Client: My target is ribosome-binding factor A from Gammaproteobacteria: MAQGIDRPRRVGHLIQRQLAEILREELRDEIPGLVSITGVDMSRDLRHATTYVSLIGGNNDGKALIDVLKEHRHSLRSALSRSLNLRFTPEIHFRYDKTIEHGVRLSNLITEANAMRPNDDVDDGA

My starting nanobody is: QVQLQESGGGLVQAGGSLRLSCAASGNIDDIDIMGWYRQAPGKEREFVAAIDWGGRAEYADSVKGRFTISRDNAKNTVYLQMNSLKPEDTAVYYCASDDFIYWGQGTQVTVSS

Predicted starting complex, target first:
Amino acid sequence: MAQGIDRPRRVGHLIQRQLAEILREELRDEIPGLVSITGVDMSRDLRHATTYVSLIGGNNDGKALIDVLKEHRHSLRSALSRSLNLRFTPEIHFRYDKTIEHGVRLSNLITEANAMRPNDDVDDGA
Amino acid sequence: QVQLQESGGGLVQAGGSLRLSCAASGNIDDIDIMGWYRQAPGKEREFVAAIDWGGRAEYADSVKGRFTISRDNAKNTVYLQMNSLKPEDTAVYYCASDDFIYWGQGTQVTVSS
Repeated sequence: MAQGIDRPRRVGHLIQRQLAEILREELRDEIPGLVSITGVDMSRDLRHATTYVSLIGGNNDGKALIDVLKEHRHSLRSALSRSLNLRFTPEIHFRYDKTIEHGVRLSNLITEANAMRPNDDVDDGA
Repeated sequence: QVQLQESGGGLVQAGGSLRLSCAASGNIDDIDIMGWYRQAPGKEREFVAAIDWGGRAEYADSVKGRFTISRDNAKNTVYLQMNSLKPEDTAVYYCASDDFIYWGQGTQVTVSS
């Protein structure tokens, strides 16, 4: 029964939360826009965290974002270790999330479907 | 399990102003960045503005200087103050979380000349 959540998924969620705060607090002046952490995939052995990021706003491409994150990888790992008090802090790998355009397009299609509203029956007063 | 509710849209004359609101509810404790997106008829949905928990904002070039995004973290509400509106601002405006899983239903903004 309680097997819908396993340890890598729980650790990934914790990392996602803490890295978002760490990036905002420690790298805000070096990041060219707003950085969204869209997901963290943990390896089964908990030694590797693949962190998916995207950039909201600005004209900058994902290369600049990834370069900044790579330059600070070790300091980010150290901050994460202090924040989470983990016995073993995973190696952090950054990937730019190129599915943002797909997610926005898909949500547009869902929004159009939901816009078929029952309140077209607003004329029931008529 | 996050719900986003937009309000504040309507019809306004060019040069006018509107203020949009987006109230977030549900399991919102991990939502850091909230954004506004808009879709005009026949066009792709496009970025307008976003704001993080700490109040840092980003804007599309087309709205810089005219629109201001702000947030009230105690109310879990994000606002978009739209000034000096132009007919090209006419669109449905959507509020979204930064993982793009949660979207509001949209609010229509129509700017007449």

How does it sit?

Consultant: All structures and binding outcomes here are computational predictions, not assay results. In CDR1, the binder's Asp30 and Asp32 form salt bridges with Arg17 and Arg24 on a helical stretch of the target, while its Ile33 rests on the target's strand residues Leu34, Ser36 and Ile56. CDR2 gathers around target Leu34, and CDR3 reaches target Ser36, Ile100 and Val104. Framework residues meet target Ile56 and the helix bearing Val104 and Asn108. This is our first working design.

Client: What if I change the binder's isoleucine 51 to arginine, aspartate 52 to histidine and aspartate 98 to isoleucine?

Consultant: Ile51 grazes target Leu34, Asp52 lies against target Arg24 and Leu34, and Asp98 hydrogen-bonds to target Ser36. The variant is predicted to bind far more weakly. No reliable pose emerges, though added positive charge may suit this arginine-rich surface poorly.

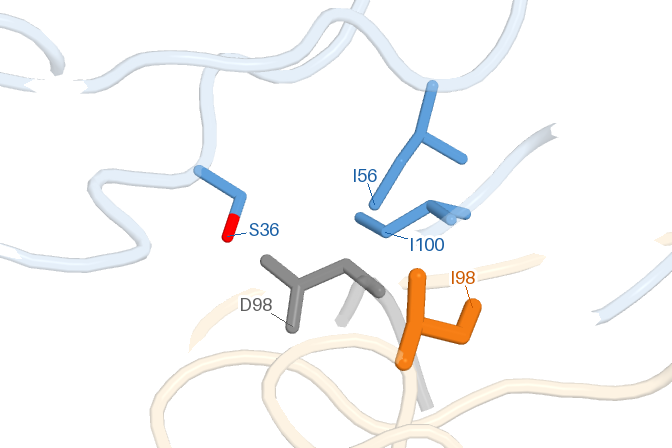
Aspartate 98 to isoleucine near target Ser36, Ile56 and Ile100, with the old side chain gray, the new one orange and target residues blue. Only one of the repeated predictions is pictured each time, with dashes for its possible hydrogen bonds; the text goes by what most predictions agree on, which may be fewer bonds.

Client: And aspartate 30 to glutamine with aspartate 32 to asparagine?

Consultant: They pair with target Arg17 and Arg24, and Asp30 also hydrogen-bonds to target His13. Predicted binding is about unchanged, so the working design stays. Both amides merely brush the target, suggesting that those salt bridges contribute little, perhaps because water competes for the charges.

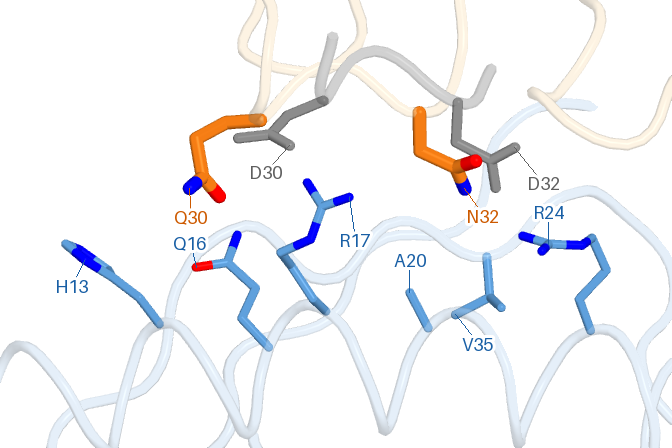
Aspartate 30 to glutamine and aspartate 32 to asparagine, with target His13, Arg17 and Arg24.

Client: How about isoleucine 51 to leucine and aspartate 52 to glutamate?

Consultant: Both border target Leu34, Ile51 only lightly, and Asp52 also meets target Arg24. The predicted loss is large. There is no dependable pose, but such mild replacements hint that CDR2 is sensitive to side-chain shape here.

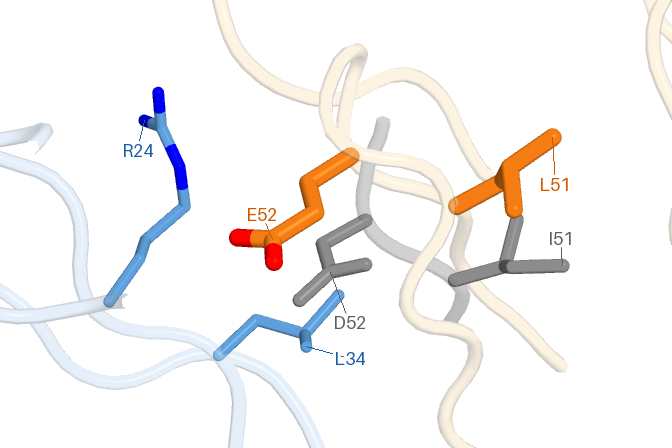
Aspartate 52 to glutamate and isoleucine 51 to leucine, with target Arg24 and Leu34.

Client: Aspartate 30 to threonine with alanine 50 to valine?

Consultant: Asp30 engages target His13 and Arg17, while Ala50 skims target Leu34 and Ile56. This comes out far behind in the prediction. Its placement is uncertain. Since position 30 tolerated glutamine, crowding at 50 is plausible, though not isolated.

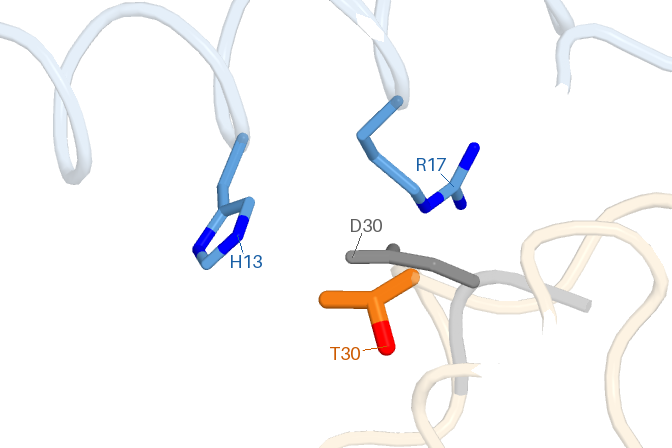
Aspartate 30 to threonine, with target His13 and Arg17.

Client: What about isoleucine 33 to leucine and glycine 54 to tyrosine?

Consultant: Ile33 covers target Leu34, Ser36 and Ile56, and Gly54 just reaches target Arg24. The variant is expected to be a much weaker binder. Its contacts are unresolved, but altered branching or the bulky ring could spoil the fit.

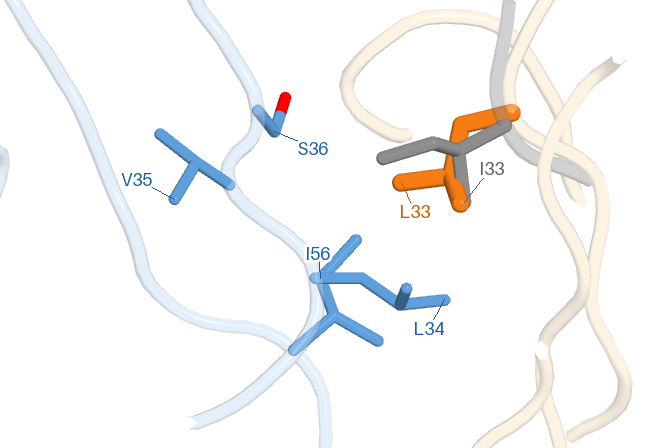
Isoleucine 33 to leucine, overlaid on the working design's pose, with target Leu34, Ser36 and Ile56.

Client: Aspartate 30 to glutamine again, with aspartate 52 to proline?

Consultant: Asp30 meets target His13 and Arg17, and Asp52 meets target Arg24 and Leu34. A large predicted loss follows, with no credible pose. This glutamine was tolerated earlier, so suspicion falls on proline, which restricts the backbone.

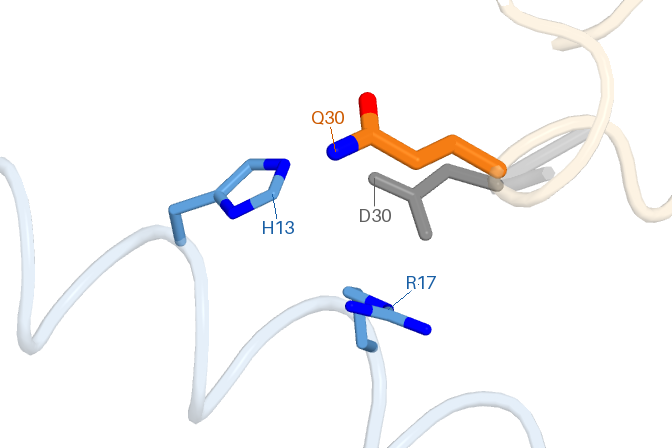
Aspartate 30 to glutamine, overlaid on the working design's pose, with target His13 and Arg17.

Client: And aspartate 32 to isoleucine with aspartate 52 to glutamine?

Consultant: Both aspartates contact target Arg24. The variant is predicted to bind much more weakly and cannot be placed reliably. Removing both negative charges beside that arginine may be costly, although the glutamate round suggests that charge at 52 is not sufficient.

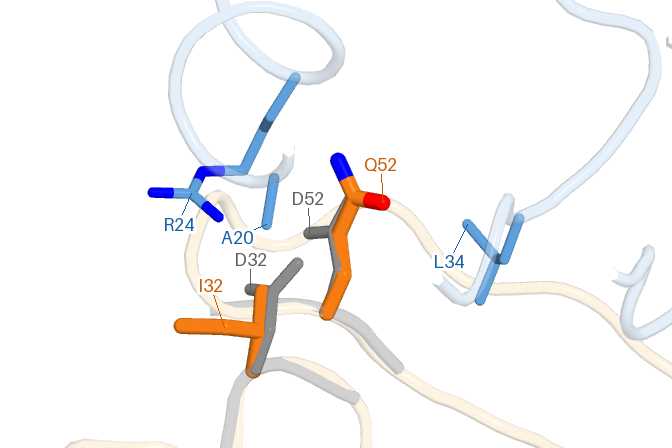
Aspartate 52 to glutamine and aspartate 32 to isoleucine, overlaid on the working design's pose, with target Ala20, Arg24 and Leu34.

Client: Alanine 50 to proline, isoleucine 51 to phenylalanine and aspartate 52 to glutamate?

Consultant: All three adjoin target Leu34, with only Asp52 in firm contact. They come out far behind in the prediction, without a clear pose. Three consecutive replacements may distort the start of CDR2.

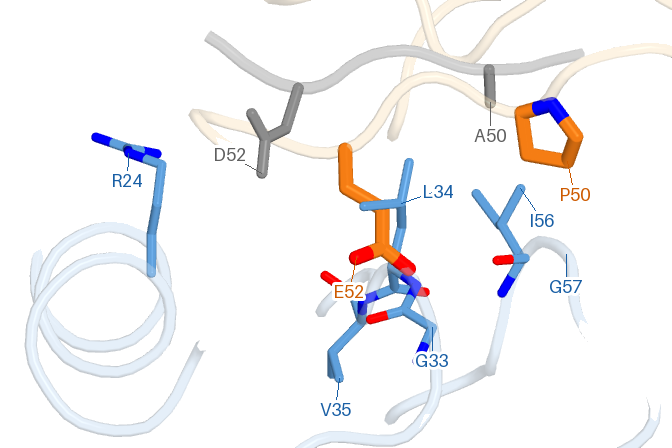
Aspartate 52 to glutamate and alanine 50 to proline, overlaid on the working design's pose, with target Arg24, Leu34 and Ile56.

Client: What happens with aspartate 32 to tyrosine and glycine 54 to threonine?

Consultant: Asp32 pairs with target Arg24, which Gly54 grazes. This is a predicted loss, though milder than the previous round's. Extra bulk around the arginine might be responsible, but no trustworthy pose shows it.

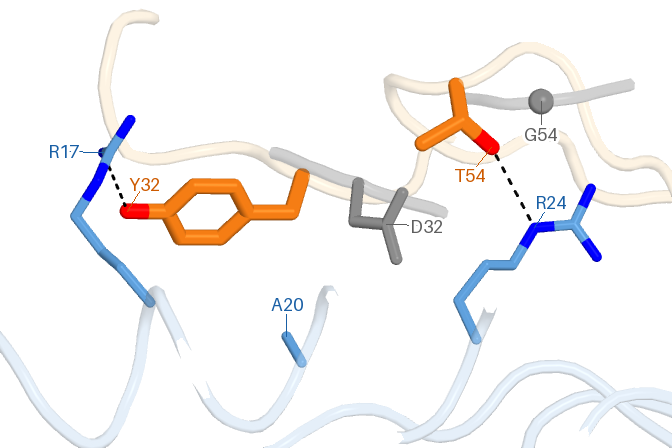
Aspartate 32 to tyrosine and glycine 54 to threonine, with target Arg17, Ala20 and Arg24.

Client: Isoleucine 51 to leucine with phenylalanine 100 to tryptophan?

Consultant: Ile51 brushes target Leu34, and the binder's Phe100 leans on target Ile100 and Val104. Expect a much weaker binder. The pose is unsettled. Leucine 51 now appears in two losses, but the larger ring could also be at fault.

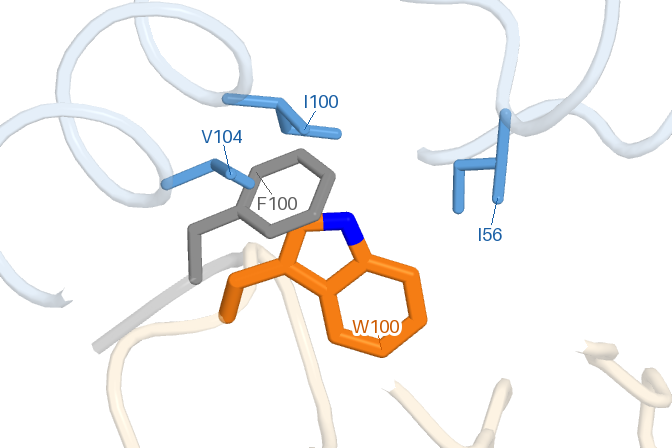
Phenylalanine 100 to tryptophan, with target Ile56, Ile100 and Val104.

Client: And aspartate 30 to glutamate with alanine 50 to leucine?

Consultant: Asp30 bridges to target Arg17, and Ala50 lightly touches target Leu34 and Ile56. The predicted loss is large, with no contacts to rely on. As the charge is preserved, limited room at 50 again seems plausible.

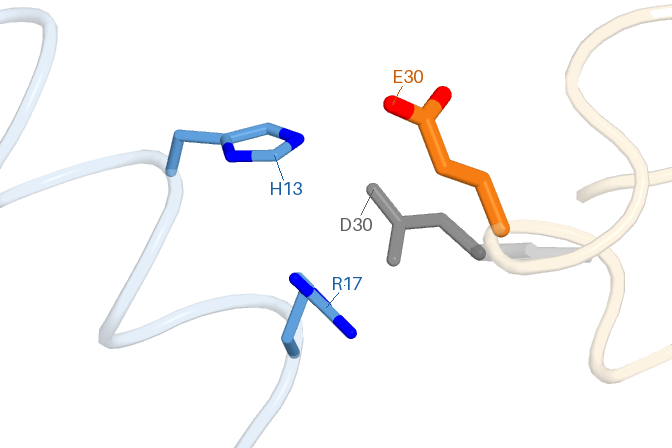
Aspartate 30 to glutamate, overlaid on the working design's pose, with target His13 and Arg17.

Client: How about arginine 56 to asparagine, glutamate 58 to aspartate and phenylalanine 100 to proline?

Consultant: Arg56 hydrogen-bonds to the target backbone at Arg28 and Ile31, Glu58 lies along target Gly33, Leu34 and Gly57, and Phe100 meets target Ile100 and Val104. The variant comes out far behind in the prediction. Its pose is uncertain; the shorter side chains may fall short, or proline may bend CDR3.

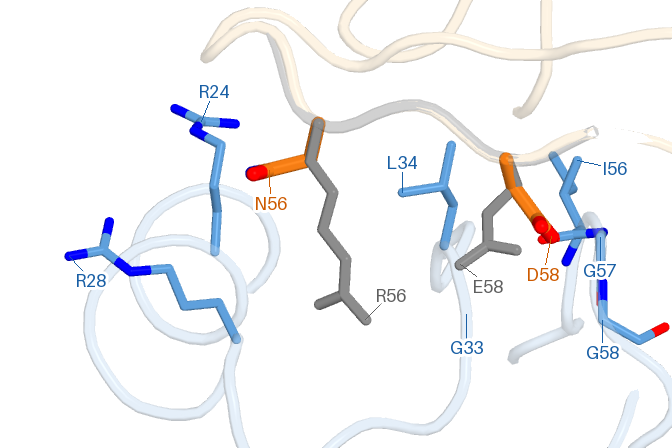
Glutamate 58 to aspartate and arginine 56 to asparagine, overlaid on the working design's pose, with target Arg28, Gly33, Leu34 and Gly57.

Client: Alanine 50 to proline with phenylalanine 100 to methionine?

Consultant: Ala50 skims target Leu34 and Ile56, while Phe100 rests on target Ile100 and Val104. The pair is predicted to bind far more weakly, with no convincing pose. Proline might disrupt the strand entering CDR2, though methionine's share is unknown.

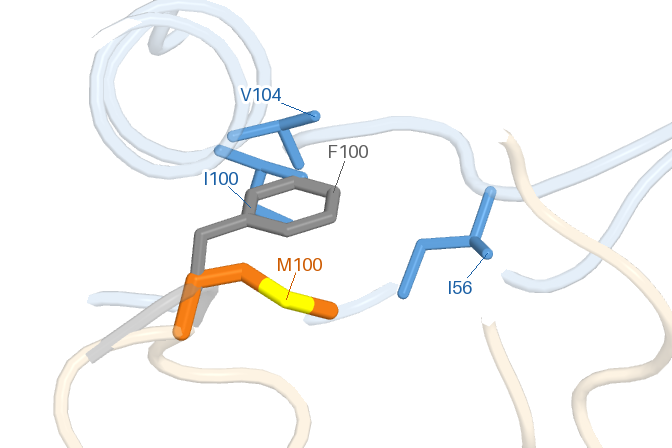
Phenylalanine 100 to methionine, with target Ile56, Ile100 and Val104.

Client: What about tryptophan 53 to leucine, aspartate 98 to asparagine and aspartate 99 to alanine?

Consultant: Trp53 grazes target Arg24, Asp98 hydrogen-bonds to target Ser36, and Asp99 has no lasting partner. This is a predicted gain, and all three replacements enter the working design. Leu53 settles against target Arg24, and Ala99 against target Thr38 and Ile100, while Asn98 holds no stable contact. The binder's Arg56 gains a hydrogen bond to the backbone of target Gly33, and the framework lets go of target Asn108. Trading an unpaired charge for nonpolar contact may help, but no single replacement can be credited.

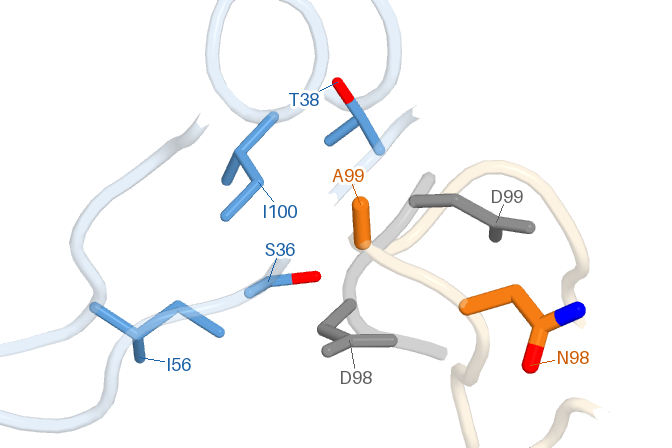
Aspartate 99 to alanine and aspartate 98 to asparagine, with target Ser36, Thr38, Ile56 and Ile100.

Client: And isoleucine 33 to valine with phenylalanine 100 to glycine?

Consultant: In the working design, Ile33 contacts target Leu34 and Ser36, and Phe100 contacts target Ile56 and Ile100. The variant is predicted to bind more tightly, so both replacements carry forward. Val33 keeps those partners and adds target Ile56, while Gly100 only brushes target Ile100. The binder's Asp32 gives up its salt bridge for hydrogen bonds to target Ser36 and the backbone of target Ile37. Together, the smaller residues may let CDR1 sit closer to that strand.

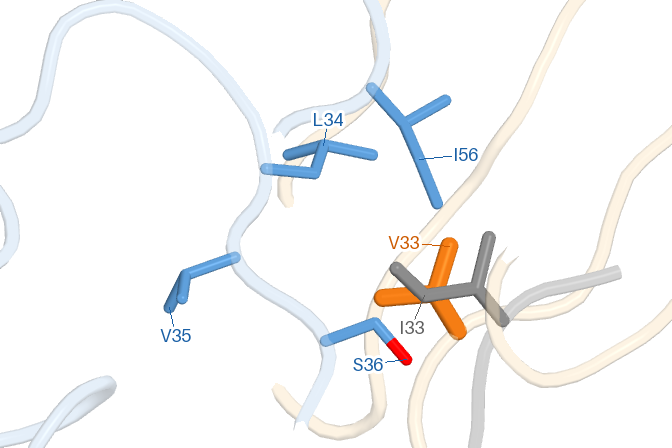
Isoleucine 33 to valine, with target Leu34, Val35, Ser36 and Ile56.

Client: Aspartate 52 to tyrosine, glycine 54 to aspartate and alanine 99 to glycine?

Consultant: Asp52 presses on target Arg24, Gly54 grazes it, and Ala99 now rests on target Ile56. This comes out behind in the prediction. Tyr52 contacts target Arg24 and Leu34 and hydrogen-bonds to the backbone of target Val35, but the binder's Leu53 loses that arginine. Asp54 lands near the negatively charged target Glu25, and Gly99 makes only faint contact. Repulsion and lost packing may outweigh the new bond.

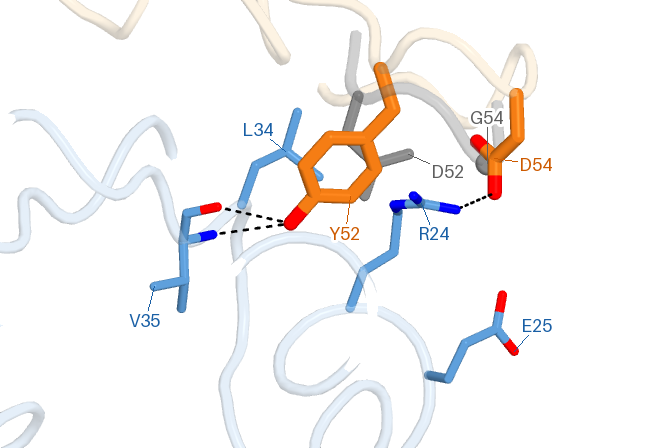
Aspartate 52 to tyrosine and glycine 54 to aspartate, with target Arg24, Glu25, Leu34 and Val35.

Client: How about aspartate 32 to serine, leucine 53 to phenylalanine and asparagine 98 to aspartate?

Consultant: Asp32 hydrogen-bonds to target Ser36 and Ile37, Asn98 skims the same strand, and Leu53 lies on target Arg24. The predicted loss is large. Phe53 keeps the arginine contact and Asp98 bonds to target Ser36, but Ser32 hardly reaches the target, and the binder's Val33 slips off that serine. Losing the hydrogen bonds from position 32 is a likely contributor.

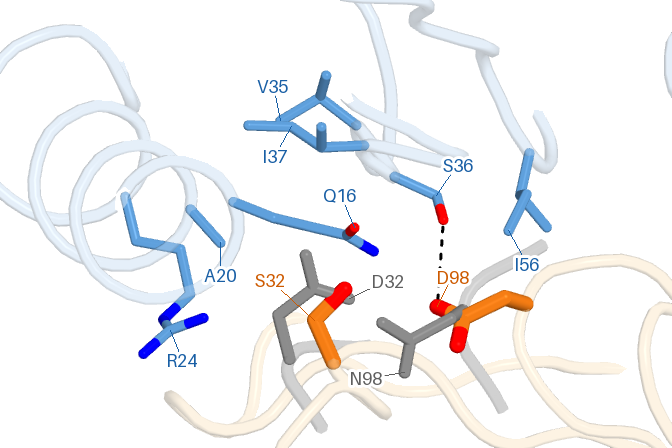
Aspartate 32 to serine and asparagine 98 to aspartate, with target Val35, Ser36 and Ile37.

Client: Aspartate 32 to phenylalanine, isoleucine 51 to asparagine and arginine 56 to serine?

Consultant: Asp32 holds target Ser36 and Ile37, Ile51 brushes target Leu34, and Arg56 bonds to the target backbone at Arg28, Ile31 and Gly33. The result is expected to be a far weaker binder. Phe32 lies against the target's helical Gln16, Arg17 and Ala20, Asn51 stays marginal, and Ser56 hydrogen-bonds to target Arg28. The ring's packing probably cannot repay the lost backbone bonds, and a polar residue at 51 may also unsettle CDR2.

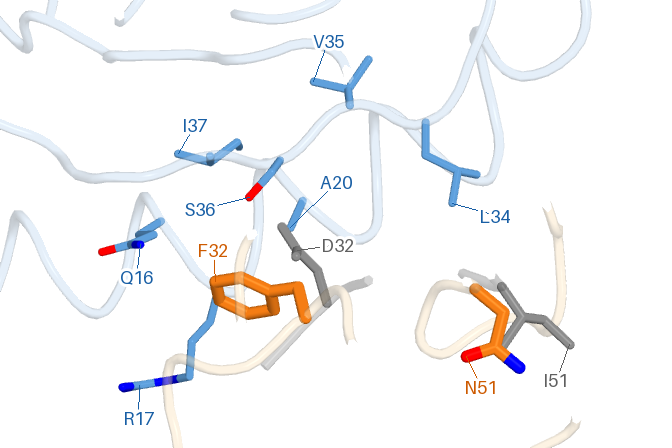
Aspartate 32 to phenylalanine and isoleucine 51 to asparagine, with target Gln16, Arg17, Ala20, Leu34 and Ser36.

Client: And glycine 54 to aspartate with isoleucine 101 to valine?

Consultant: Gly54 just reaches target Arg24, and Ile101 rests on target Thr38. The pair comes out ahead in the prediction and joins the working design. Val101 keeps the threonine contact, while Asp54 forms salt bridges with target Arg24 and Arg28. The binder's Glu58 gains a bond to the backbone of target Gly33, though its Arg56 loses the backbone bonds to target Arg28 and Ile31 and sits near that arginine's like charge.

The salt bridges are a plausible explanation, although valine's effect is not separated. When accompanied by Tyr52 and Gly99, this same aspartate sat near target Glu25, so its value seems to depend on the residues around it.

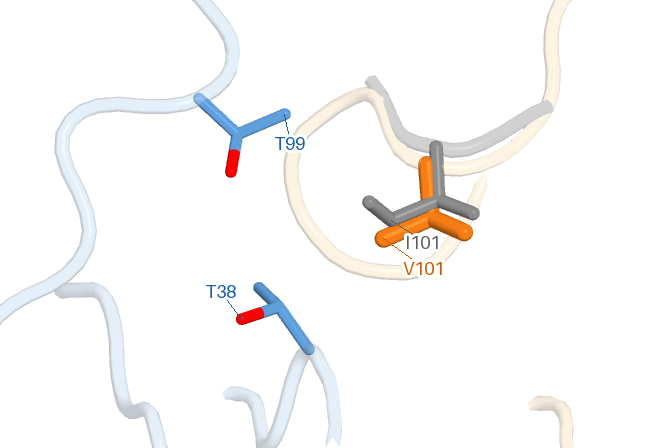
Isoleucine 101 to valine, with target Thr38 and Thr99.

Client: Which design is best overall?

Consultant: The working design from that last round: QVQLQESGGGLVQAGGSLRLSCAASGNIDDIDVMGWYRQAPGKEREFVAAIDLDGRAEYADSVKGRFTISRDNAKNTVYLQMNSLKPEDTAVYYCASNAGVYWGQGTQVTVSS

It carries Val33, Leu53, Asp54, Asn98, Ala99, Gly100 and Val101. It is predicted to bind far more tightly than the start, with a confidently modelled interface.

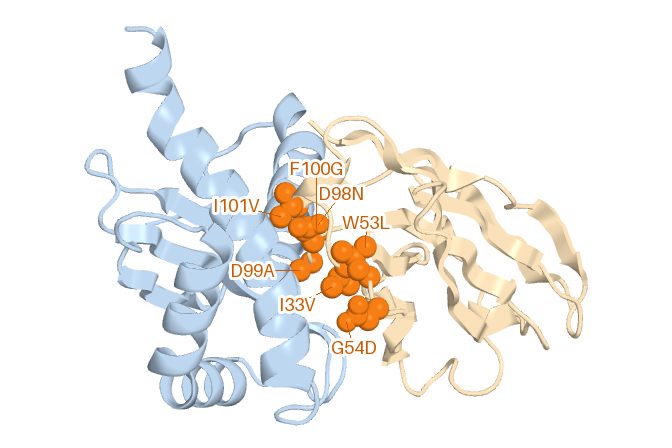
The whole final complex, with the target pale blue, the binder pale orange and side chains that differ from the start as orange spheres.

Client: So what does this target want from a binder?

Consultant: The predictions favor a close fit to its strands. The binder's Asp32 and Asn98 offer short polar side chains to the backbone of target Ile37, with Asp32 also bonding to target Ser36. Nonpolar Val33, Phe47, Ala99 and Val101 together cover target Leu34, Ile56 and Thr38. In CDR2, the favored pattern is aspartates at 52 and 54 flanking a leucine, facing target Arg24, with Asp54 also reaching target Arg28. The long, polar Arg56 and Glu58 bond to the target's loop backbone.

The salt bridge from binder position 30 and the ring at 100 appear dispensable. The predictions discourage replacing the binder's Ala50, Ile51 or Asp52, introducing prolines, putting bulky residues at 54, or removing Asp32 once it engages the strand. Because every round combined replacements, each of these preferences remains an inference.